The target is tRNA 2-thiouridine synthesizing protein B from Pseudoalteromonas xiamenensis, possibly a single domain of it: MMNTLYIFTSAELKSHQLAMLTENDSVLLTQDASYCVSRFVDLKGDKYLLDSCAQARDVKAPAPFKMVTDEEFVALVLSHKTNITW

The starting binder is a nanobody, numbered sequentially along its chain: QVQLQESGGGLVQAGDSLRLSCAASGRTSSLSIMGWFRQAPGKEREFVAGINLRSGRTHYADFVKGRFTISRDNVKNTVYLQMNSLKPEDTAVYYCAATEARRIRGGSRFTTYWGQGTQVTVSS

Folding the sequences together gives this model.
Amino acid sequence: MMNTLYIFTSAELKSHQLAMLTENDSVLLTQDASYCVSRFVDLKGDKYLLDSCAQARDVKAPAPFKMVTDEEFVALVLSHKTNITW
Amino acid sequence: QVQLQESGGGLVQAGDSLRLSCAASGRTSSLSIMGWFRQAPGKEREFVAGINLRSGRTHYADFVKGRFTISRDNVKNTVYLQMNSLKPEDTAVYYCAATEARRIRGGSRFTTYWGQGTQVTVSS
Repeated sequence: MMNTLYIFTSAELKSHQLAMLTENDSVLLTQDASYCVSRFVDLKGDKYLLDSCAQARDVKAPAPFKMVTDEEFVALVLSHKTNITW
Repeated sequence: QVQLQESGGGLVQAGDSLRLSCAASGRTSSLSIMGWFRQAPGKEREFVAGINLRSGRTHYADFVKGRFTISRDNVKNTVYLQMNSLKPEDTAVYYCAATEARRIRGGSRFTTYWGQGTQVTVSS
């Protein structure tokens, strides 16, 4: 079971938020954080992009990001020990 | 392959309770998450409640906390949604969903199975 799912909602990213990621964590980009995919590509952890938010913003996910639907978002929440929303 | 069958829907009055059931059959051993979504006429489908079949962790949409409770019976491969204090705005088709996840390079891949839905109608 993965440790923490960090859910980002804003394009205003702080360096300590990025520095906290470990290989046992996951990142989910939602809302305006969708524009920030390039900031996460080389960071640790599994990387996800909420499909509805990406489509609304005409954002294409680079590898290693995986697109997730709203129901898969629920699966991510339930599959992690802890969730933190920024 | 997984099949889901919902039951327990119906017509009730505001303030009443209903209990929905969703029975999973087929190759169910790979399922990790089950839950409920609903769709009212002219609206998008929305999440209601979900449960991790292994850990028992639950998650609820903000609009249903306190009124609905999701539970599981892993022997029967069935999840339940107890709906109390029903309101007319709860009127919708309720869909069961079940999700399996496979760990692959760089994350998880998900497969979601859907039931056919059960109608819940709450009159004032």

The site centers on a target helix running from E71 to S79. The binder's F37, R45 and W114 gather at E71, with R45 forming a salt bridge. Binder F47 rests on V74, I33 on A75 and L78, H59 on V77 and L78, and F110 on E72, A75 and L76. In CDR2, N52 and R57 hydrogen-bond to the target backbone near the helix end, while CDR3 reaches the target's strand residues D46, Y48 and K66. All structures and binding outcomes here come from computed models, not from measurement.

The first mutant carries G50P and T58N, and the predicted verdict is an impaired binder. Both original CDR2 residues only graze the target's L78. The mutant cannot be placed reliably on the target, so its contacts are unknown, although proline may strain a backbone that suits glycine.

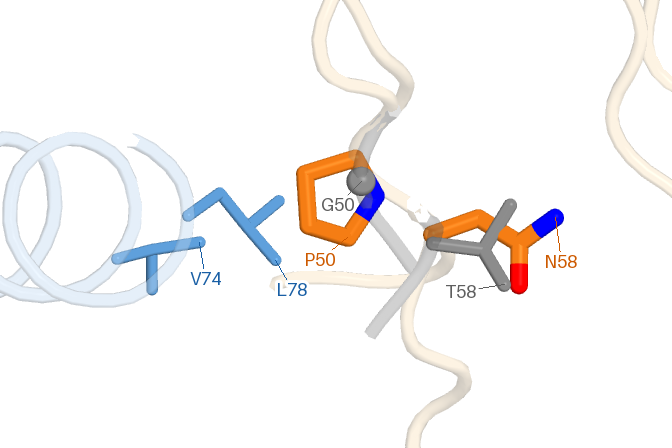
G50P and T58N near target V74 and L78, with old side chains gray, new ones orange and target residues blue. Throughout, dashed lines are the polar contacts of just the one model drawn; the description keeps to bonds found in a majority of the models.

Taken together, G106L and F110L are predicted to disfavor binding strongly. In CDR3, G106 skims the target's D46, K47, P64 and K66, while F110 lays its ring on the helix. No dependable complex emerges. Leucine could crowd the first position or cover too little at the second.

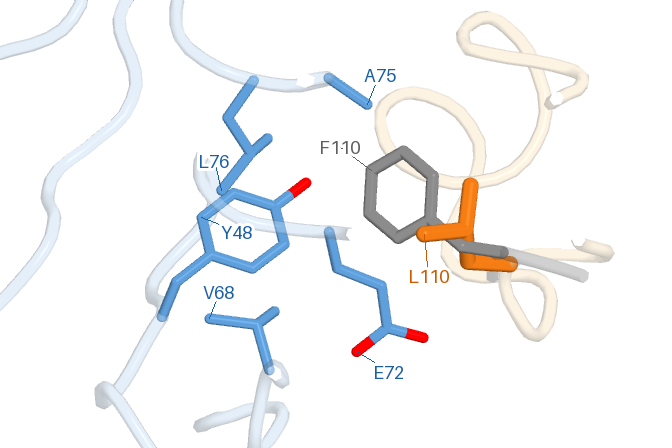
F110L with target Y48, V68, E72, A75 and L76.

With R103K, G106L and F110H, the modeled grip loosens. Binder R103 forms a salt bridge with the target's D46, and lysine keeps the charge but shortens the reach. Histidine offers a smaller, more polar ring than F110. With the binding mode unresolved, the substitutions cannot be judged separately.

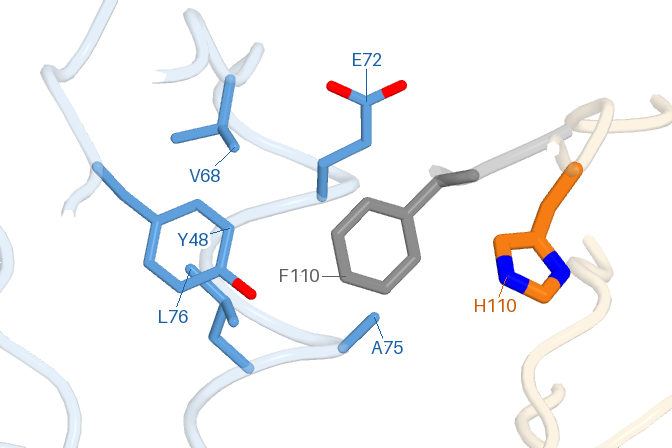
F110H, overlaid on the earlier pose, with target E72, A75 and L76.

With N52W, R57I and R109D, predicted binding comes out far weaker than for the best design so far, still the starting one. Binder N52 hydrogen-bonds to the backbone of target L78, and R57 to that of V77 and H80, whereas R109 has no lasting contact. The mutant finds no settled position, perhaps because it gives up both polar CDR2 side chains at once.

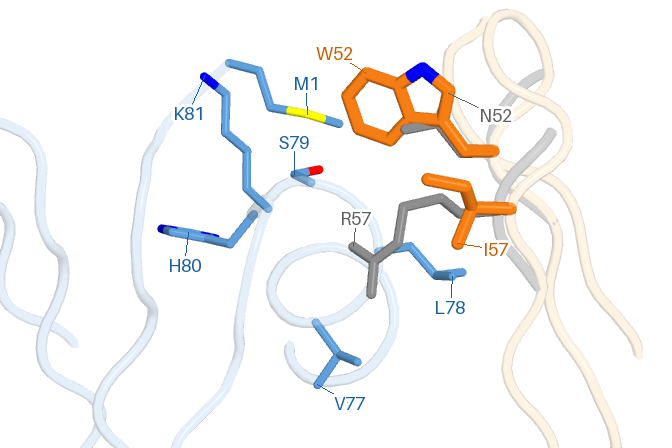
N52W and R57I, overlaid on the earlier pose, with target V77, L78 and H80.

Grafting S108L and R109E onto the best design so far improves its predicted grip, and both are carried forward. Binder residue 108 keeps its backbone hydrogen bond to the target's Y48, residue 109 still has no steady partner, and binder R105 loses a backbone hydrogen bond to target K66. These contacts do not explain the gain.

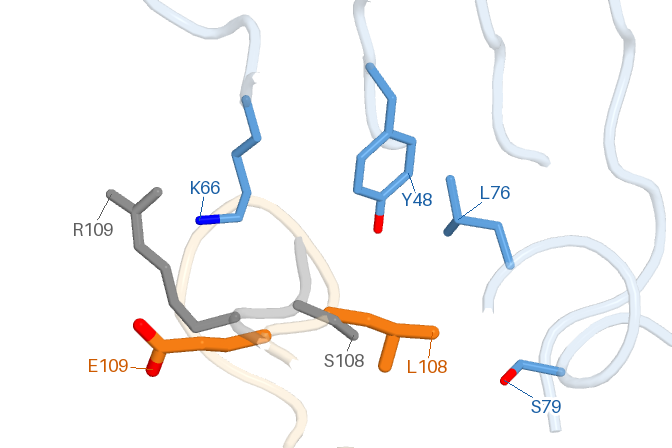
S108L and R109E with target Y48, K66, L76 and S79.

Predicted affinity goes up for the mutant with S32D, E100R and G107A, which becomes the best design so far. Binder positions 32 and 100 make no persistent contact before or after. At 107, alanine packs against the target's Y48 and K66, which glycine only brushed. Binder E109 also gains a salt bridge to K66 and R57 settles against target V77, while W114 leaves target E71. The added methyl group plausibly helps, but it is not tested alone.

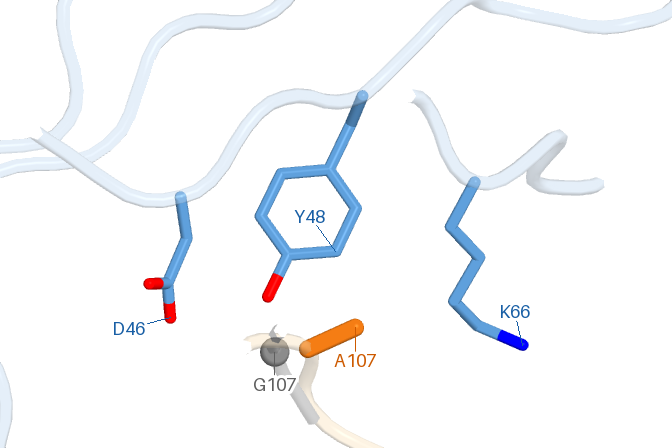
G107A with target D46, Y48 and K66.

For I51P with F110Y, the predicted verdict is a severely impaired binder. I51, in CDR2, scarcely meets the target's L78, but proline there may disturb the binder's own strand. Tyrosine adds a hydroxyl to the ring that lies on the helix. No trustworthy complex is available to distinguish these possibilities.

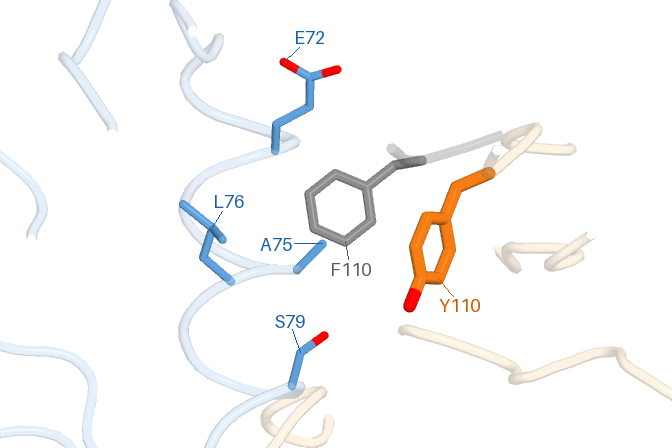
F110Y, overlaid on the earlier pose, with target E72, A75 and L76.

The pair I33Q and F110H is expected to disfavor binding heavily. I33, in CDR1, covers the target's A75 and L78, and F110 also touches A75. The mutant's placement is uncertain, but both replacements bring polar groups to a largely nonpolar surface, where shedding water is likely to be costly.

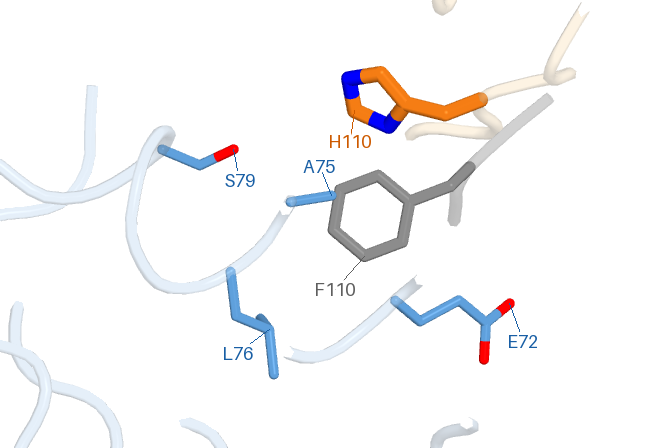
F110H, overlaid on the earlier pose, with target E72, A75 and L76.

The modeled grip of the S55L and F110I mutant loosens sharply. S55, in CDR2, rests against the target's M1, and leucine adds bulk there. Isoleucine keeps position 110 hydrophobic but trades a flat ring for a branched chain. No reliable binding mode results, so a poor fit of shape is only an inference.

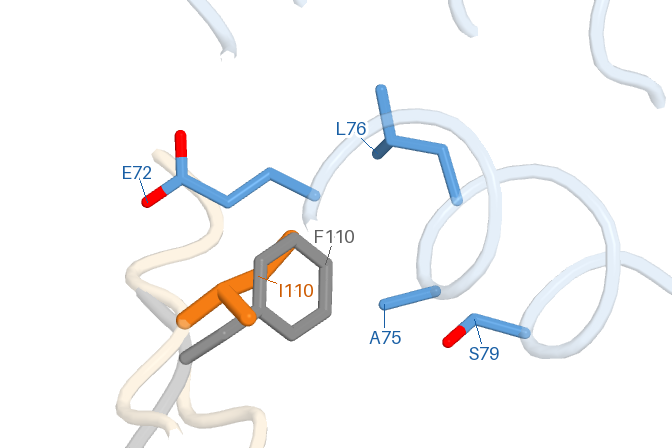
F110I with target E72, A75, L76 and S79.

With T58L, G106S and F110S, computed binding is much weaker than for the best design so far. Binder T58 and G106 make only glancing contact, with target L78 and D46 respectively. Serine at 110 removes the whole ring from the helix, a likely cost, although the complex is too uncertain to confirm it.

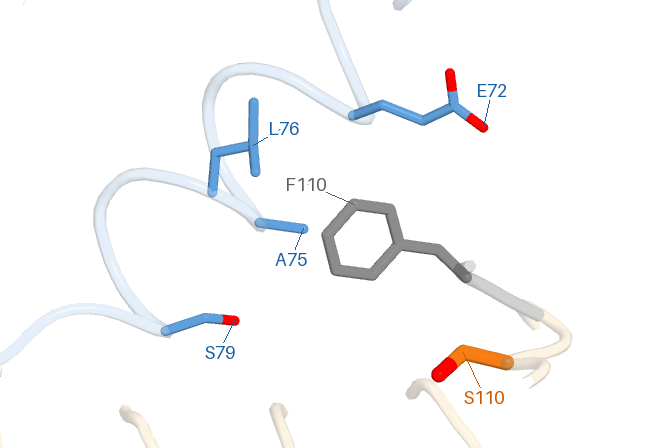
F110S, overlaid on the earlier pose, with target E72, A75 and L76.

Introducing G50L, S55T and T58S greatly loosens the predicted grip. Binder T55 still touches the target's M1, and S58 still grazes L78. Leucine at 50 now packs on target V74 and L78, but binder R57 and H59 both lose contact with V77. The new side chain may wedge CDR2 away from the helix, so that one contact is bought at the expense of others.

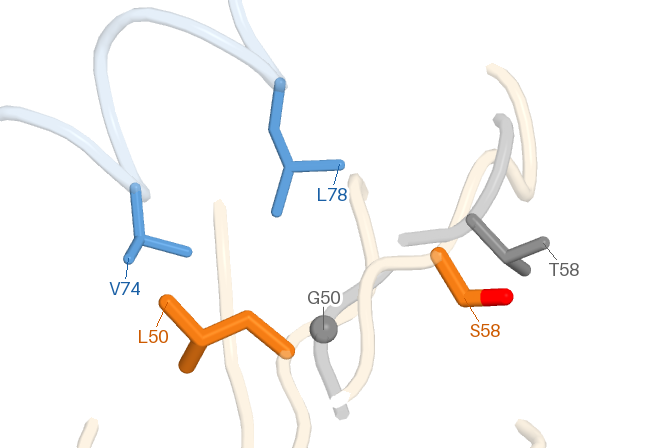
G50L and T58S with target V74 and L78.

Predicted affinity falls steeply with G50W and H59L. Tryptophan puts a large ring where binder G50 has no side chain, and leucine replaces the histidine lying on the target's V77 and L78. The mutant has no well-defined position. Its result fits the idea that there is little room at 50.

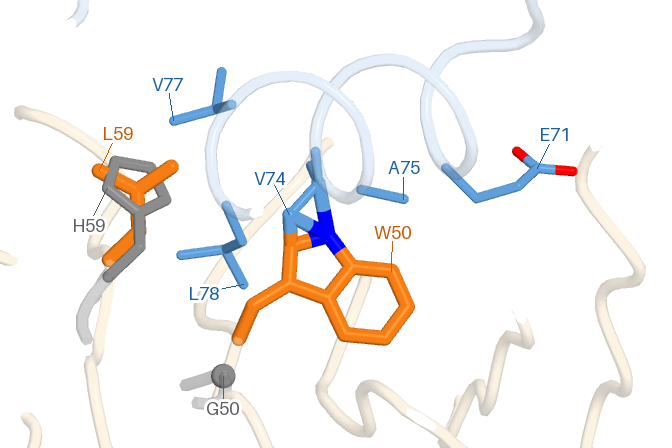
G50W and H59L with target V74, V77 and L78.

For N52F, A107G and F110M, the modeled verdict is an impaired binder. The nanobody sits differently on the target. Its residue 52 exchanges the hydrogen bond to target L78 for packing on V74, and residue 107 leaves Y48 and K66 to brush T85 and W86. Binder M110 abandons the helix for target N83, where it packs and forms a hydrogen bond between backbones. These contacts belong to another arrangement and apparently do not make up for those lost.

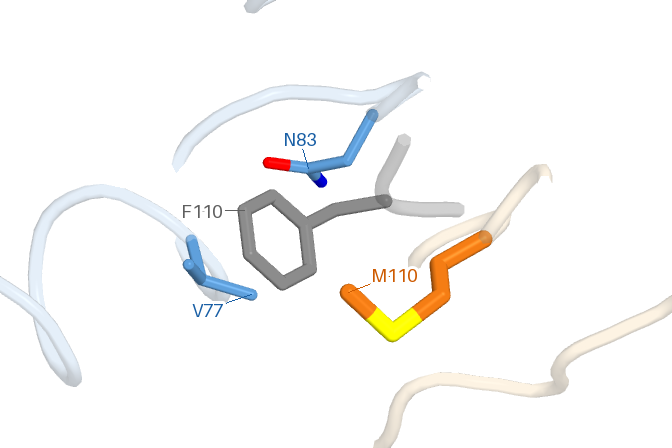
F110M with target V77 and N83, the old binder overlaid on the new pose.

In combination, G50N and L108A are predicted to weaken binding greatly. Alanine could in principle keep the backbone hydrogen bond from binder 108 to target Y48, but it offers less nonpolar surface. Asparagine again fills the space at binder 50, beside target L78. The models yield no credible complex, and either substitution could be responsible.

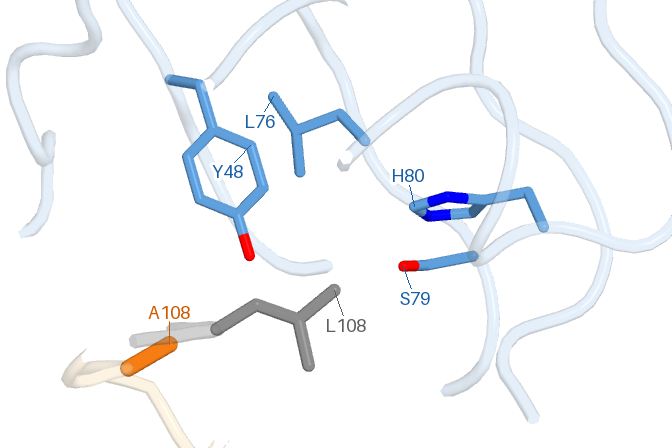
L108A, overlaid on the earlier pose, with target Y48, L76, S79 and H80.

The predicted grip of the R57I and L108Y mutant tightens, and it becomes the best design so far. Binder residue 57 gives up packing on target V77 and hydrogen bonds to V77, H80 and N83, and instead lies against M1 and K81. Binder Y108 keeps the backbone bond to target Y48, adds one to K66, packs against M2, L76, S79 and H80, and hydrogen-bonds to the backbone of S79. Binder R103 gains contact with target M2, and W114 returns to E71.

Tyrosine seems well suited to linking the target's strands and helix end, since it combines a broad ring with a polar tip, though the gain belongs to the pair. R57I also appeared in a much weaker mutant with N52W and R109D, so its companions matter.

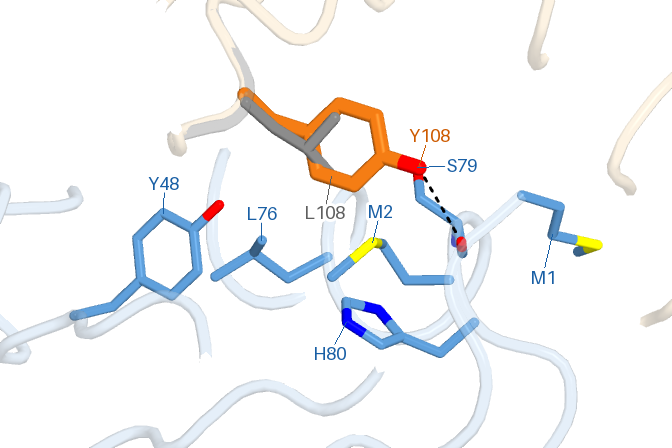
L108Y with target M2, Y48, L76, S79 and H80.

With R103G and F110Y, expected binding comes out far below that of the best design so far. Glycine removes the binder side chain that pairs with the target's D46 and leans on M2, while tyrosine again adds a hydroxyl beside the helix. The binding mode is unresolved, and both changes may contribute.

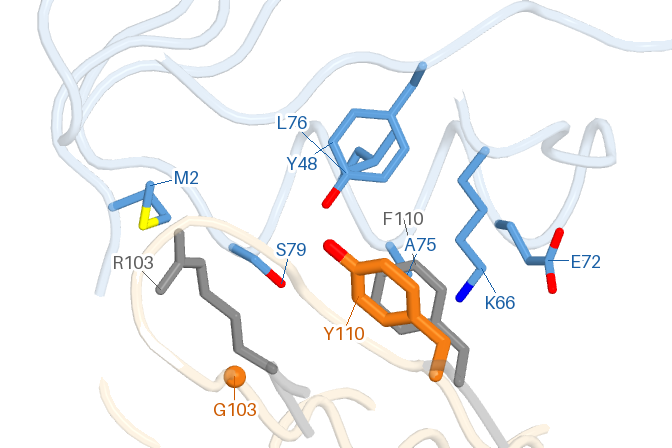
R103G and F110Y with target M2, K66, E72, A75 and L76.

Placing A107G and Y108S on the best design so far greatly loosens its predicted grip. Binder G107 only skims the target's D46, Y48 and K66. S108 retains the backbone bond to target Y48 but none of the tyrosine's other contacts. Binder I57 also loses target K81 and R103 loses M2, although I104 gains K66. Restoring these starting residues suggests that side-chain packing here provides something the backbone bond alone cannot.

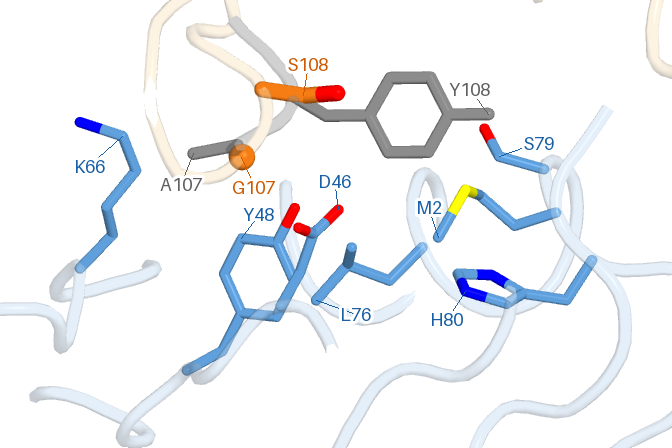
A107G and Y108S with target M2, Y48, K66, L76, S79 and H80.

Predicted affinity drops far with G106N and F110A. Asparagine adds bulk where binder G106 passes the target's D46 and Y48, and alanine strips away the ring covering E72, A75 and L76. No convincing complex forms, so the loss cannot be divided between them.

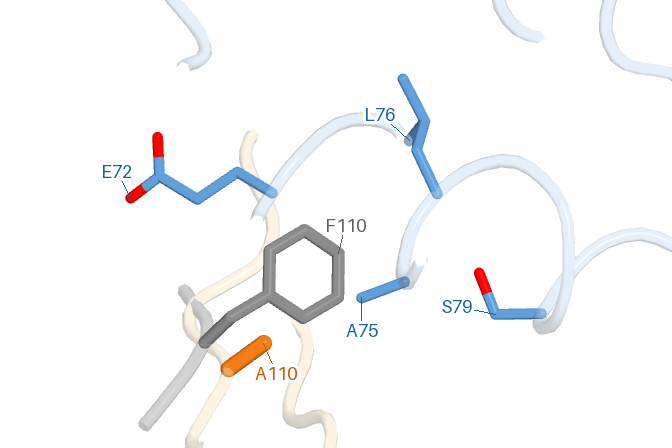
F110A with target E72, A75, L76 and S79.

The best design overall carries S32D, R57I, E100R, G107A, S108Y and R109E. It is predicted to bind far better than the starting nanobody, with a confidently modeled interface: QVQLQESGGGLVQAGDSLRLSCAASGRTSSLDIMGWFRQAPGKEREFVAGINLRSGITHYADFVKGRFTISRDNVKNTVYLQMNSLKPEDTAVYYCAATRARRIRGAYEFTTYWGQGTQVTVSS

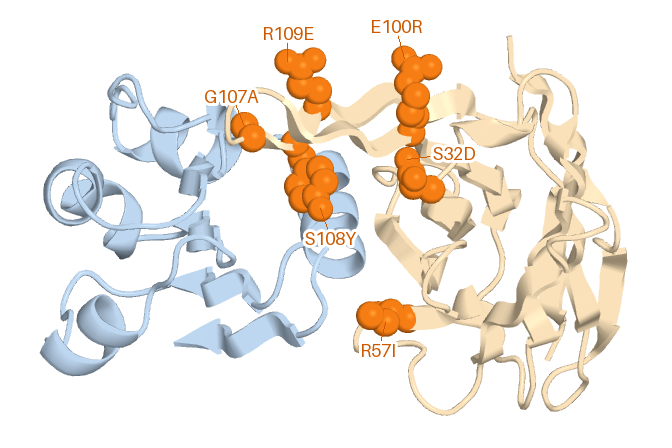
The final complex, with the target pale blue, the binder pale orange and side chains that differ from the start as orange spheres.

The predictions favor a binder that covers the target helix with nonpolar side chains and meets its edges with polar ones. Binder I33, F47, H59 and F110 cover the helix, with F37 and W114 beside target E71. R45 and R103 supply positive charge for the target's E71 and D46, and N52 bonds to the backbone of L78. The favored design adds a small alanine at 107 against target Y48 and K66, a tyrosine at 108 reaching the helix end, and an isoleucine at 57 against M1 and K81.

The same predictions argue against replacing the binder's F110, even with another aromatic residue, filling the space at G50, or shrinking residues 107 and 108 together. Replacing G106 is also unpromising, although it always changed alongside F110. Because every mutant combines substitutions, the strongest of these cautions are those that recur with different companions, at positions 110 and 50.